The target was an OmpA family protein from Bacteroidota, possibly a single domain of it: MFCCWIFFAAGFYTLLPESGPELSRLIKTMQENPSVEIRLEGHTENFGSKKEQMKLSKNRVKSVKKYLVEKGKIDEKRIDIIAYGGRYPISDGRTDEERAKNRRVEVRITKDK

The starting nanobody, numbered sequentially along its chain, was: QVQLQESGGGLVQAGGSLRLSCAASGITGTIIQMAWYRQTPGKQRERIAIIDWLGMTYYVDSVKGRFTISRDDAKNTMYLQMNSLIPEDTAVYYCNLLLQRRGIVRQFWGRGTQVTVSS

Every structure and binding outcome here came from prediction, and nothing was measured.

The first candidate carried Q100->S in CDR3 and came out level with the parent sequence in the prediction. The binder's Q100 had formed a hydrogen bond to target E18, whereas the shorter serine only grazed L16 and E18. That bond apparently contributed little, as might be expected of a polar contact that competes with water. Glutamine was retained.

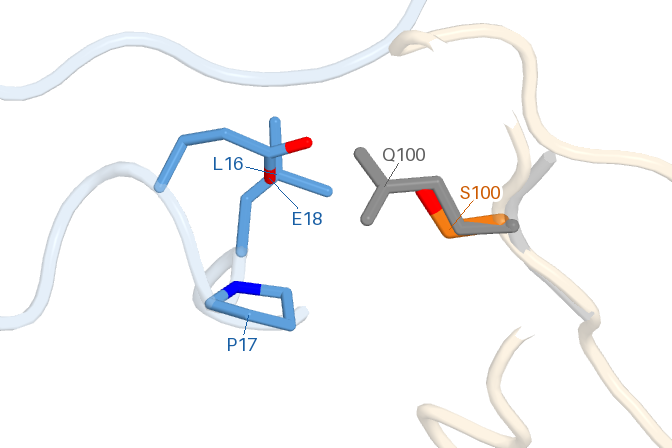
Q100->S is shown near target L16, P17 and E18, with the old side chain in gray, the new one in orange and target residues in blue. Only one of the repeated predictions is pictured each time, with dashes for its possible hydrogen bonds; the discussion ignores those that don't recur across predictions.

L98->Y, also in CDR3, was expected to hurt binding. The binder's leucine had rested against the ring of target F12, and with tyrosine the nanobody could no longer be placed reliably on the target. Aromatic rings often pair well, but this larger, more rigid side chain may not have fitted the space. The substitution was dropped.

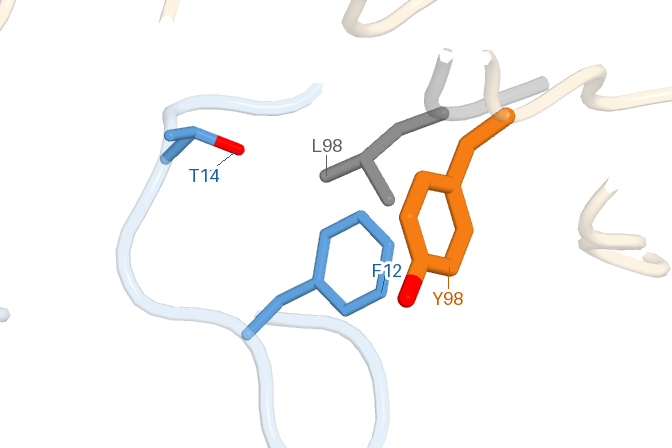
L98->Y is shown beside target F12 and T14.

The combination T30->V/W53->V/L54->A/L98->I came out behind in the prediction and was discarded. In the parent sequence, W53 of CDR2 lay against target L15, L16 and P17 and hydrogen-bonded to the L15 backbone. Binder L54 met target Y67, L98 met F12, and T30 of CDR1 brushed P17. Shrinking both CDR2 residues plausibly removed useful nonpolar surface, but the candidate's binding mode was uncertain and no single substitution could be blamed.

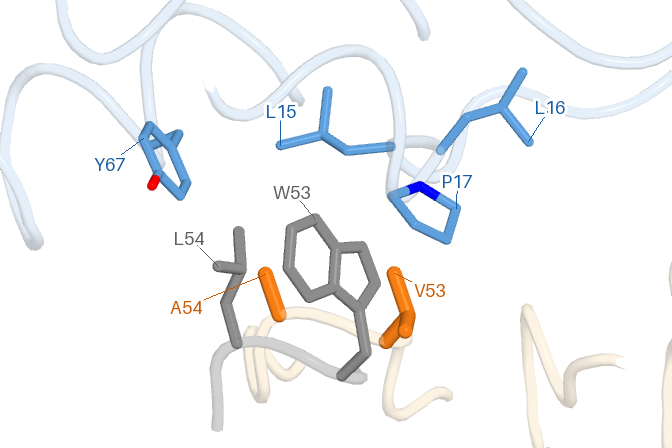
W53->V and L54->A are shown with target L15, L16, P17 and Y67.

With T30->I/T57->E/V105->A/Q107->E, predicted binding was essentially unchanged. Binder I30 now packed against target P17 and E107 against F12, where the old residues had made only glancing contact. However, A105 gave up valine's packing on target A9 and F12, and position 57 lost its backbone hydrogen bond to target K66. Elsewhere, binder I32 shifted from target P17 to L16, Q33 gained F12, and D52 gained T14. Gains and losses may have cancelled, and the parent sequence stood.

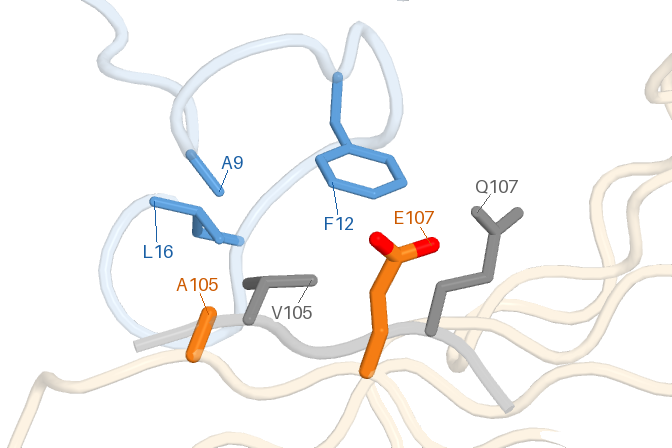
V105->A and Q107->E are shown with target A9, F12 and L16.

The next candidate, L98->F, fell behind in the prediction and was not kept. As with tyrosine, leucine's contact with target F12 gave way to a complex with no dependable geometry. Phenylalanine lacks tyrosine's hydroxyl, so the ring's size or shape was the likelier difficulty.

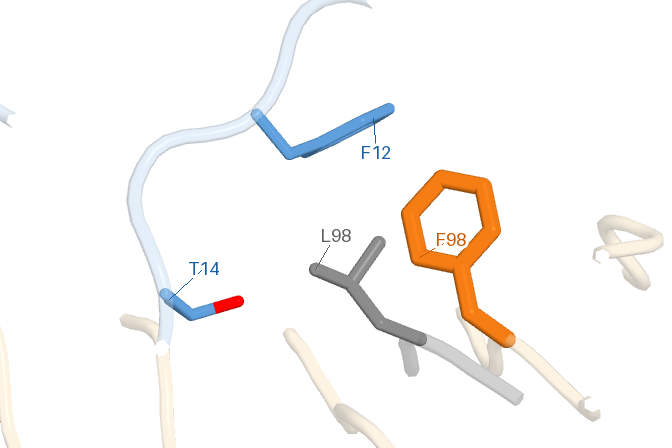
L98->F is shown next to target F12 and T14.

On its own, T57->E in CDR2 was expected neither to help nor to hurt. Both residues hydrogen-bonded to target K66 through the binder's backbone, which probably explained why the side chain mattered so little. The added negative charge formed no salt bridge with that lysine, and threonine stayed.

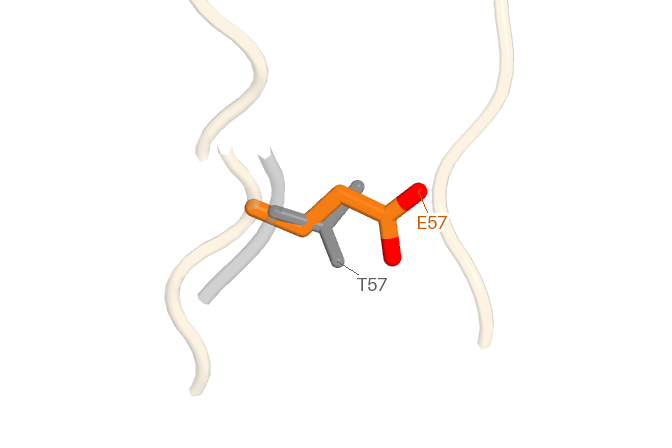
T57->E is shown alone, with no target residue close enough to be drawn.

T30->E/I32->F/I50->P/W53->L was expected to hurt and was set aside. Binder I32, in CDR1, had packed against target T14 and P17, next to the stretch held by W53, while T30 and I50 had lightly touched target P17 and Y13, respectively. The candidate had no well-defined position on the target. Crowding by phenylalanine, loss of the tryptophan ring and a proline disturbing the start of CDR2 were all possible causes.

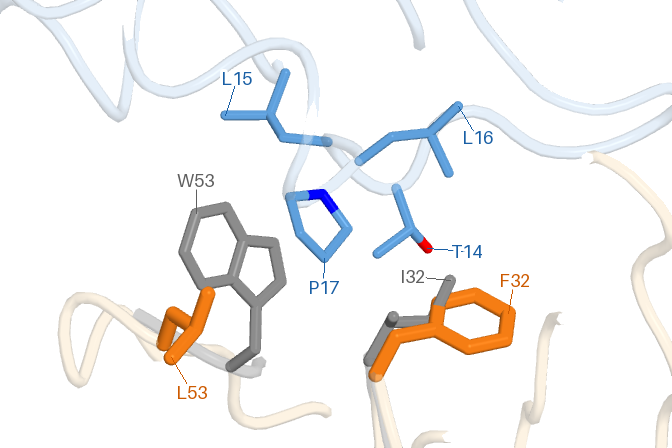
I32->F and W53->L are shown with target T14, L15, L16 and P17, with the candidate laid onto the parent sequence's pose.

I32->R came out far behind in the prediction, so isoleucine remained. Its compact hydrocarbon side chain had suited target T14 and P17, and with arginine no trustworthy complex emerged. A long, charged residue was probably hard to accommodate against this largely nonpolar stretch, where it would shed water without finding a compensating partner.

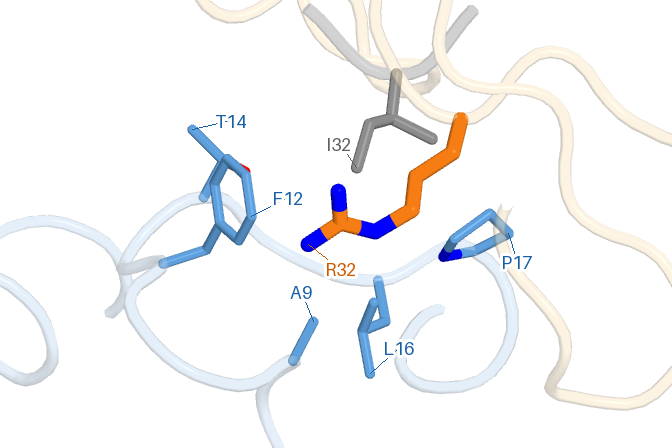
I32->R is shown among target A9, F12, T14, L16 and P17.

The conservative substitution L54->I left the prediction about where it had been. Isoleucine preserved the packing on target Y67 and also reached K71 in the same helix, while binder W53 lost its packing on target L15. Either branched hydrophobic residue seemed adequate here, and the parent sequence kept leucine.

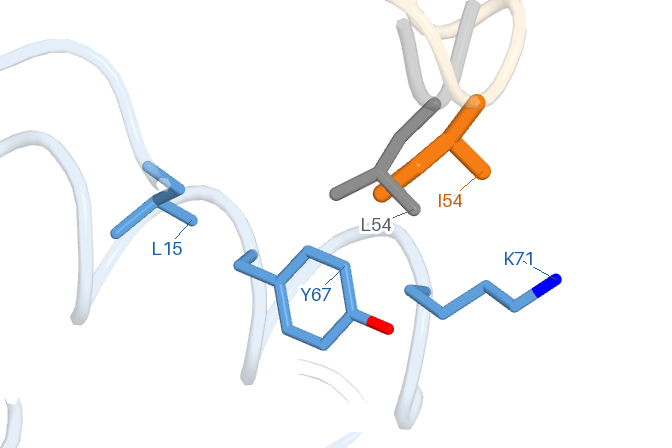
L54->I is shown with target L15, Y67 and K71.

L54->R/M56->Q/T57->I/L98->G was expected to hurt greatly and went no further. Binder L54 and M56 had covered the target helix around Y67, with methionine also lying along K66 and E70, and T57 had bonded to K66. The candidate made positions 54 and 56 polar and removed the side chain facing target F12. Its placement was unresolved, and weakening two hydrophobic patches at once was a plausible reason.

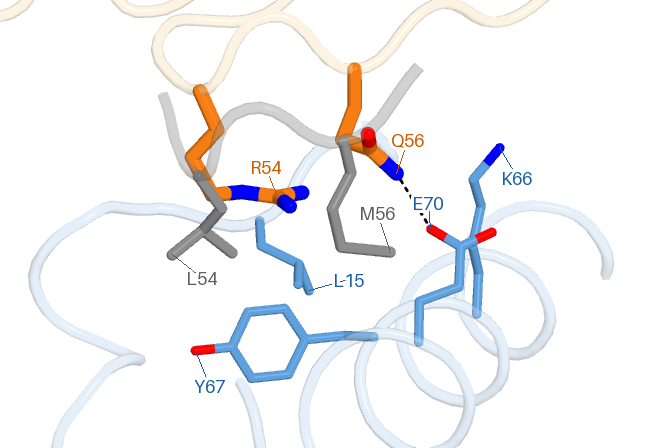
M56->Q and L54->R are shown with target L15, K66, Y67 and E70.

Another candidate combined T30->V/I32->N/L54->A/L98->F and came out behind in the prediction, leaving the parent sequence in place. It put a polar amide where isoleucine had met target T14 and P17, and shortened the side chain facing Y67. No reliable contacts could be read from its model. Since L98->F had been unfavorable alone, the result said little about the other substitutions.

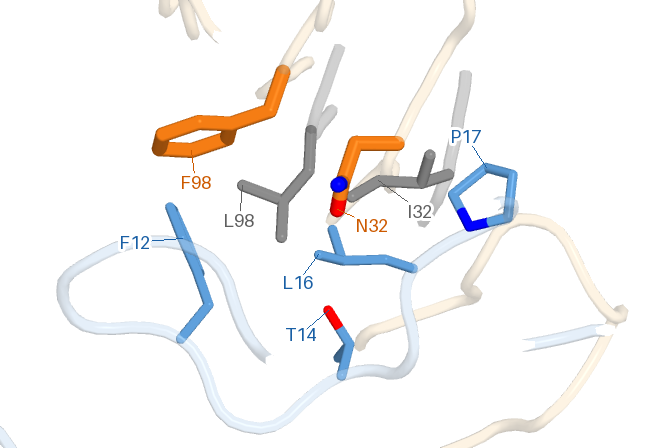
I32->N and L98->F are shown with target F12, T14, L16 and P17.

For I32->G/M56->L/T57->S/L98->Y, the prediction was far behind the parent sequence, which was again retained. Glycine left no side chain to meet target T14 and P17, and leucine replaced the flexible methionine that had followed K66, Y67 and E70. The docking was too uncertain to separate these effects, although the tyrosine at binder position 98 was already a predicted liability.

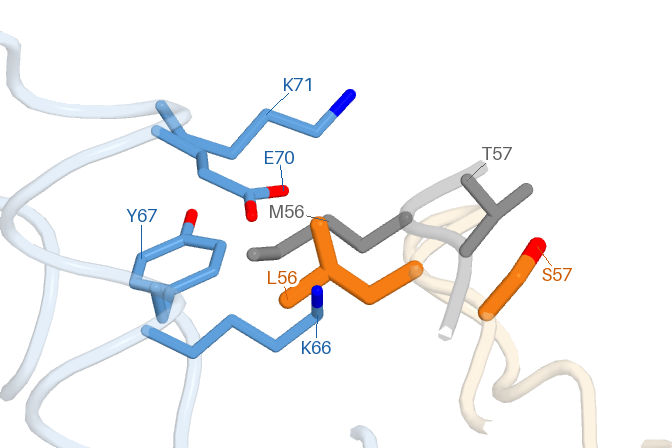
M56->L and T57->S are shown beside target K66, Y67, E70 and K71.

I32->L/W53->F/M56->P/L98->V also trailed by a wide margin in the prediction, gave no credible arrangement of the two proteins and was abandoned. Every new residue was nonpolar, so hydrophobic character alone was evidently insufficient. Phenylalanine could not donate the hydrogen bond that W53 had made to the target L15 backbone, and proline could have distorted CDR2 beside the target helix, but neither effect was isolated.

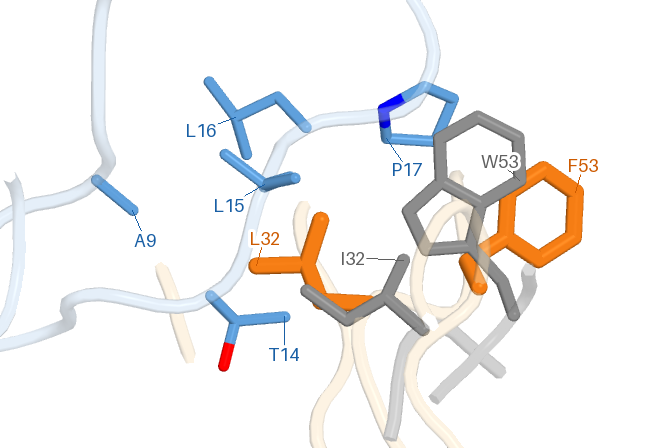
W53->F and I32->L are shown with target A9, T14, L15, L16 and P17.

The single substitution L98->W was expected to hurt and was not adopted. Once more, the packing against target F12 was replaced by an ill-defined complex. Tyrosine, phenylalanine and tryptophan had now each fallen behind leucine, suggesting that this position had too little room for a ring.

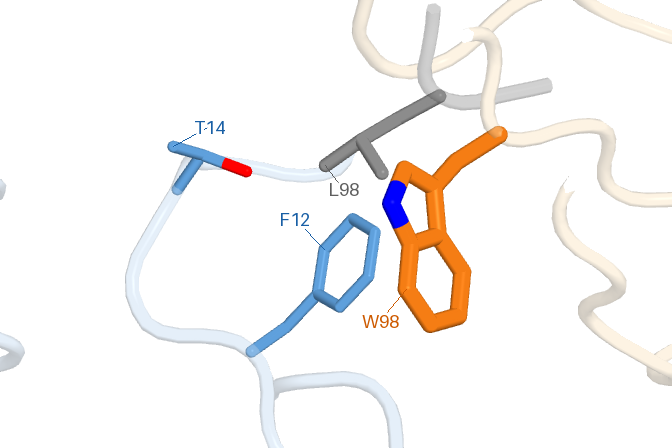
L98->W is shown beside target F12 and T14.

I32->V came out ahead in the prediction and became the new parent sequence. Valine, one carbon smaller, packed against target L16 and P17, where isoleucine had met T14 and P17. Around it, binder T30 gained packing on target P17, Q33 on F12 and D52 on T14, although M56 lost E70. The smaller side chain probably let its neighbors settle closer while keeping the nonpolar character that arginine had lacked.

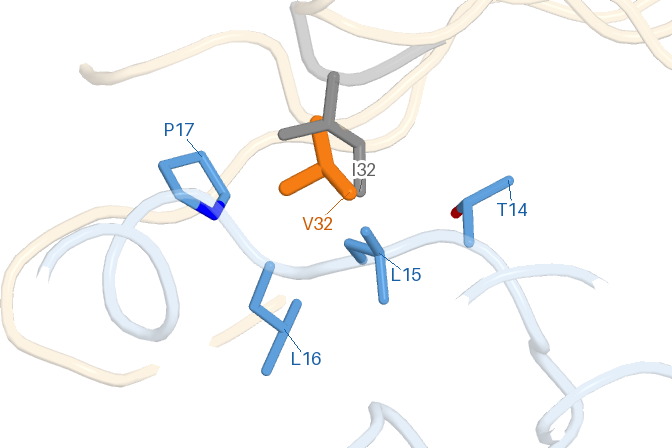
I32->V is shown with target T14, L15, L16 and P17.

Made on this new parent sequence, G103->R in CDR3 was expected to hurt. Glycine had made no lasting contact with the target, and arginine merely skimmed target E18 without forming a salt bridge, while binder M56 regained target E70. These contacts did not explain the decline, though the loop may have needed glycine's backbone freedom. Glycine was kept.

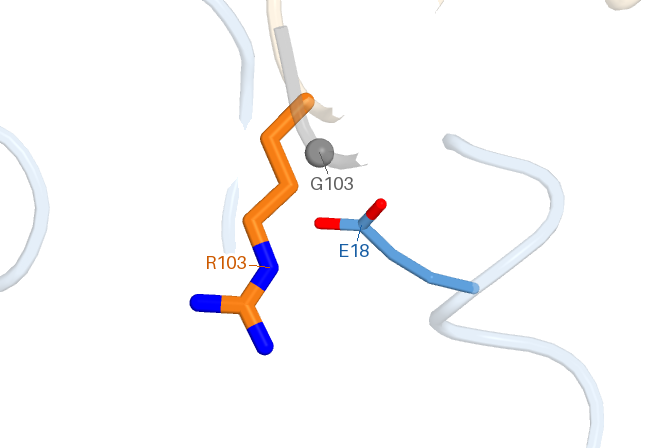
G103->R is shown near target E18.

T30->R/W53->Y/I104->R/V105->F came out far ahead in the prediction, and the whole set was carried forward. Binder R30 kept the packing on target P17 and added a salt bridge to E18, a pairing that suits arginine's long stem and charged tip. F105 covered target A9 and L16, whereas valine in the current parent sequence reached only A9. Y53 still lay against P17 but gave up tryptophan's contact with L16 and its hydrogen bond to the L15 backbone.

That backbone bond was now made by binder D52, which also packed against target L15, and binder L54 gained target G20. The smaller ring at position 53 may have made room for this rearrangement. Position 104 had no steady target contact before or after. Because the substitutions arrived together, none could be credited individually.

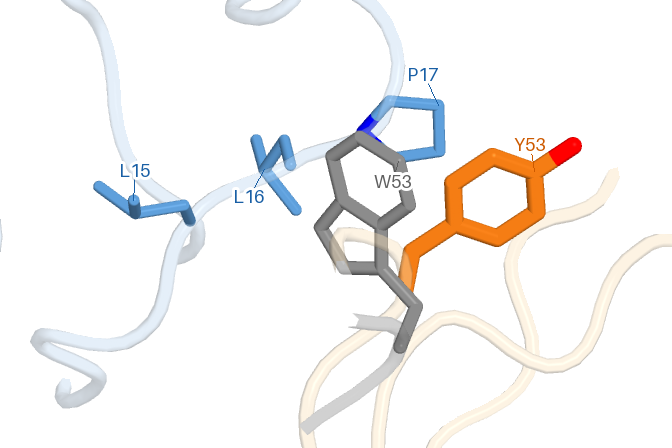
W53->Y is shown with target L15, L16 and P17.

R30->S/V32->I/Y53->W/F105->P was expected to hurt substantially and was rejected. Binder S30 lost both target P17 and the salt bridge to E18, I32 kept only L16, and P105 kept only A9. Tryptophan recovered L16 and its bond to the L15 backbone, but binder D52 and L54 lost their hold on that target residue. A new salt bridge between binder R104 and target D96 did not compensate. The pattern suggested that the contacts around target L15 to E18 worked as a group.

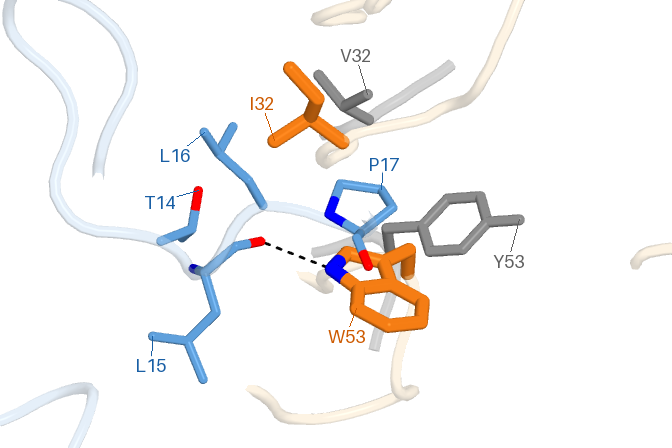
V32->I and Y53->W are shown with target T14, L15, L16 and P17.

The best design overall therefore carried T30->R/I32->V/W53->Y/I104->R/V105->F. It came out far ahead of the starting nanobody in the prediction, with a confidently modelled interface, and its sequence was: QVQLQESGGGLVQAGGSLRLSCAASGITGRIVQMAWYRQTPGKQRERIAIIDYLGMTYYVDSVKGRFTISRDDAKNTMYLQMNSLIPEDTAVYYCNLLLQRRGRFRQFWGRGTQVTVSS

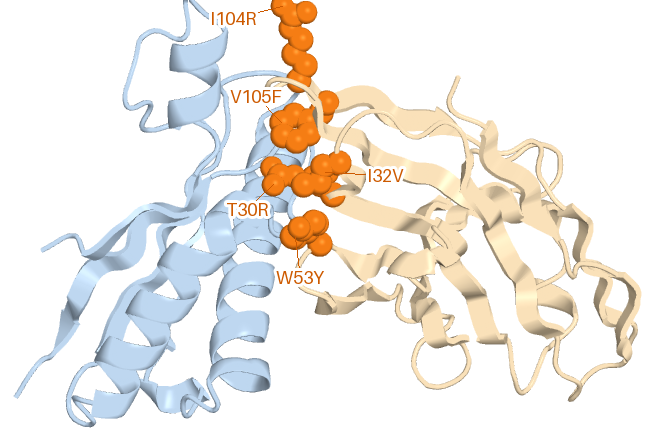
The whole final complex is shown with the target in pale blue, the binder in pale orange and the side chains that differ from the start as orange spheres.

The predictions favored a binder that closely fitted the target's largely nonpolar stretch from A9 to P17. The clearest preferences, each tested singly, were for a small hydrophobic residue at binder position 32, with valine against target L16 and P17, and for leucine at position 98 against target F12. The favored combination added arginine at 30 to pair with target E18, tyrosine at 53 on P17, and phenylalanine at 105 over A9 and L16. Binder Q33 and D52 supplied hydrogen bonds to target T14 and the L15 backbone, respectively.

On the target helix around Y67, the best model used hydrophobic side chains at binder positions 54 and 56, with Y58 spanning target Y13, T14, S63 and K66. Isoleucine at 54, glutamate at 57 and serine at 100 were tolerated without predicted gain. The predictions argued against aromatic rings at 98, arginine at 32 and arginine in place of G103, and they favored a charge placed beside its partner, as R30 was, within an interface held mainly by well-fitted nonpolar side chains.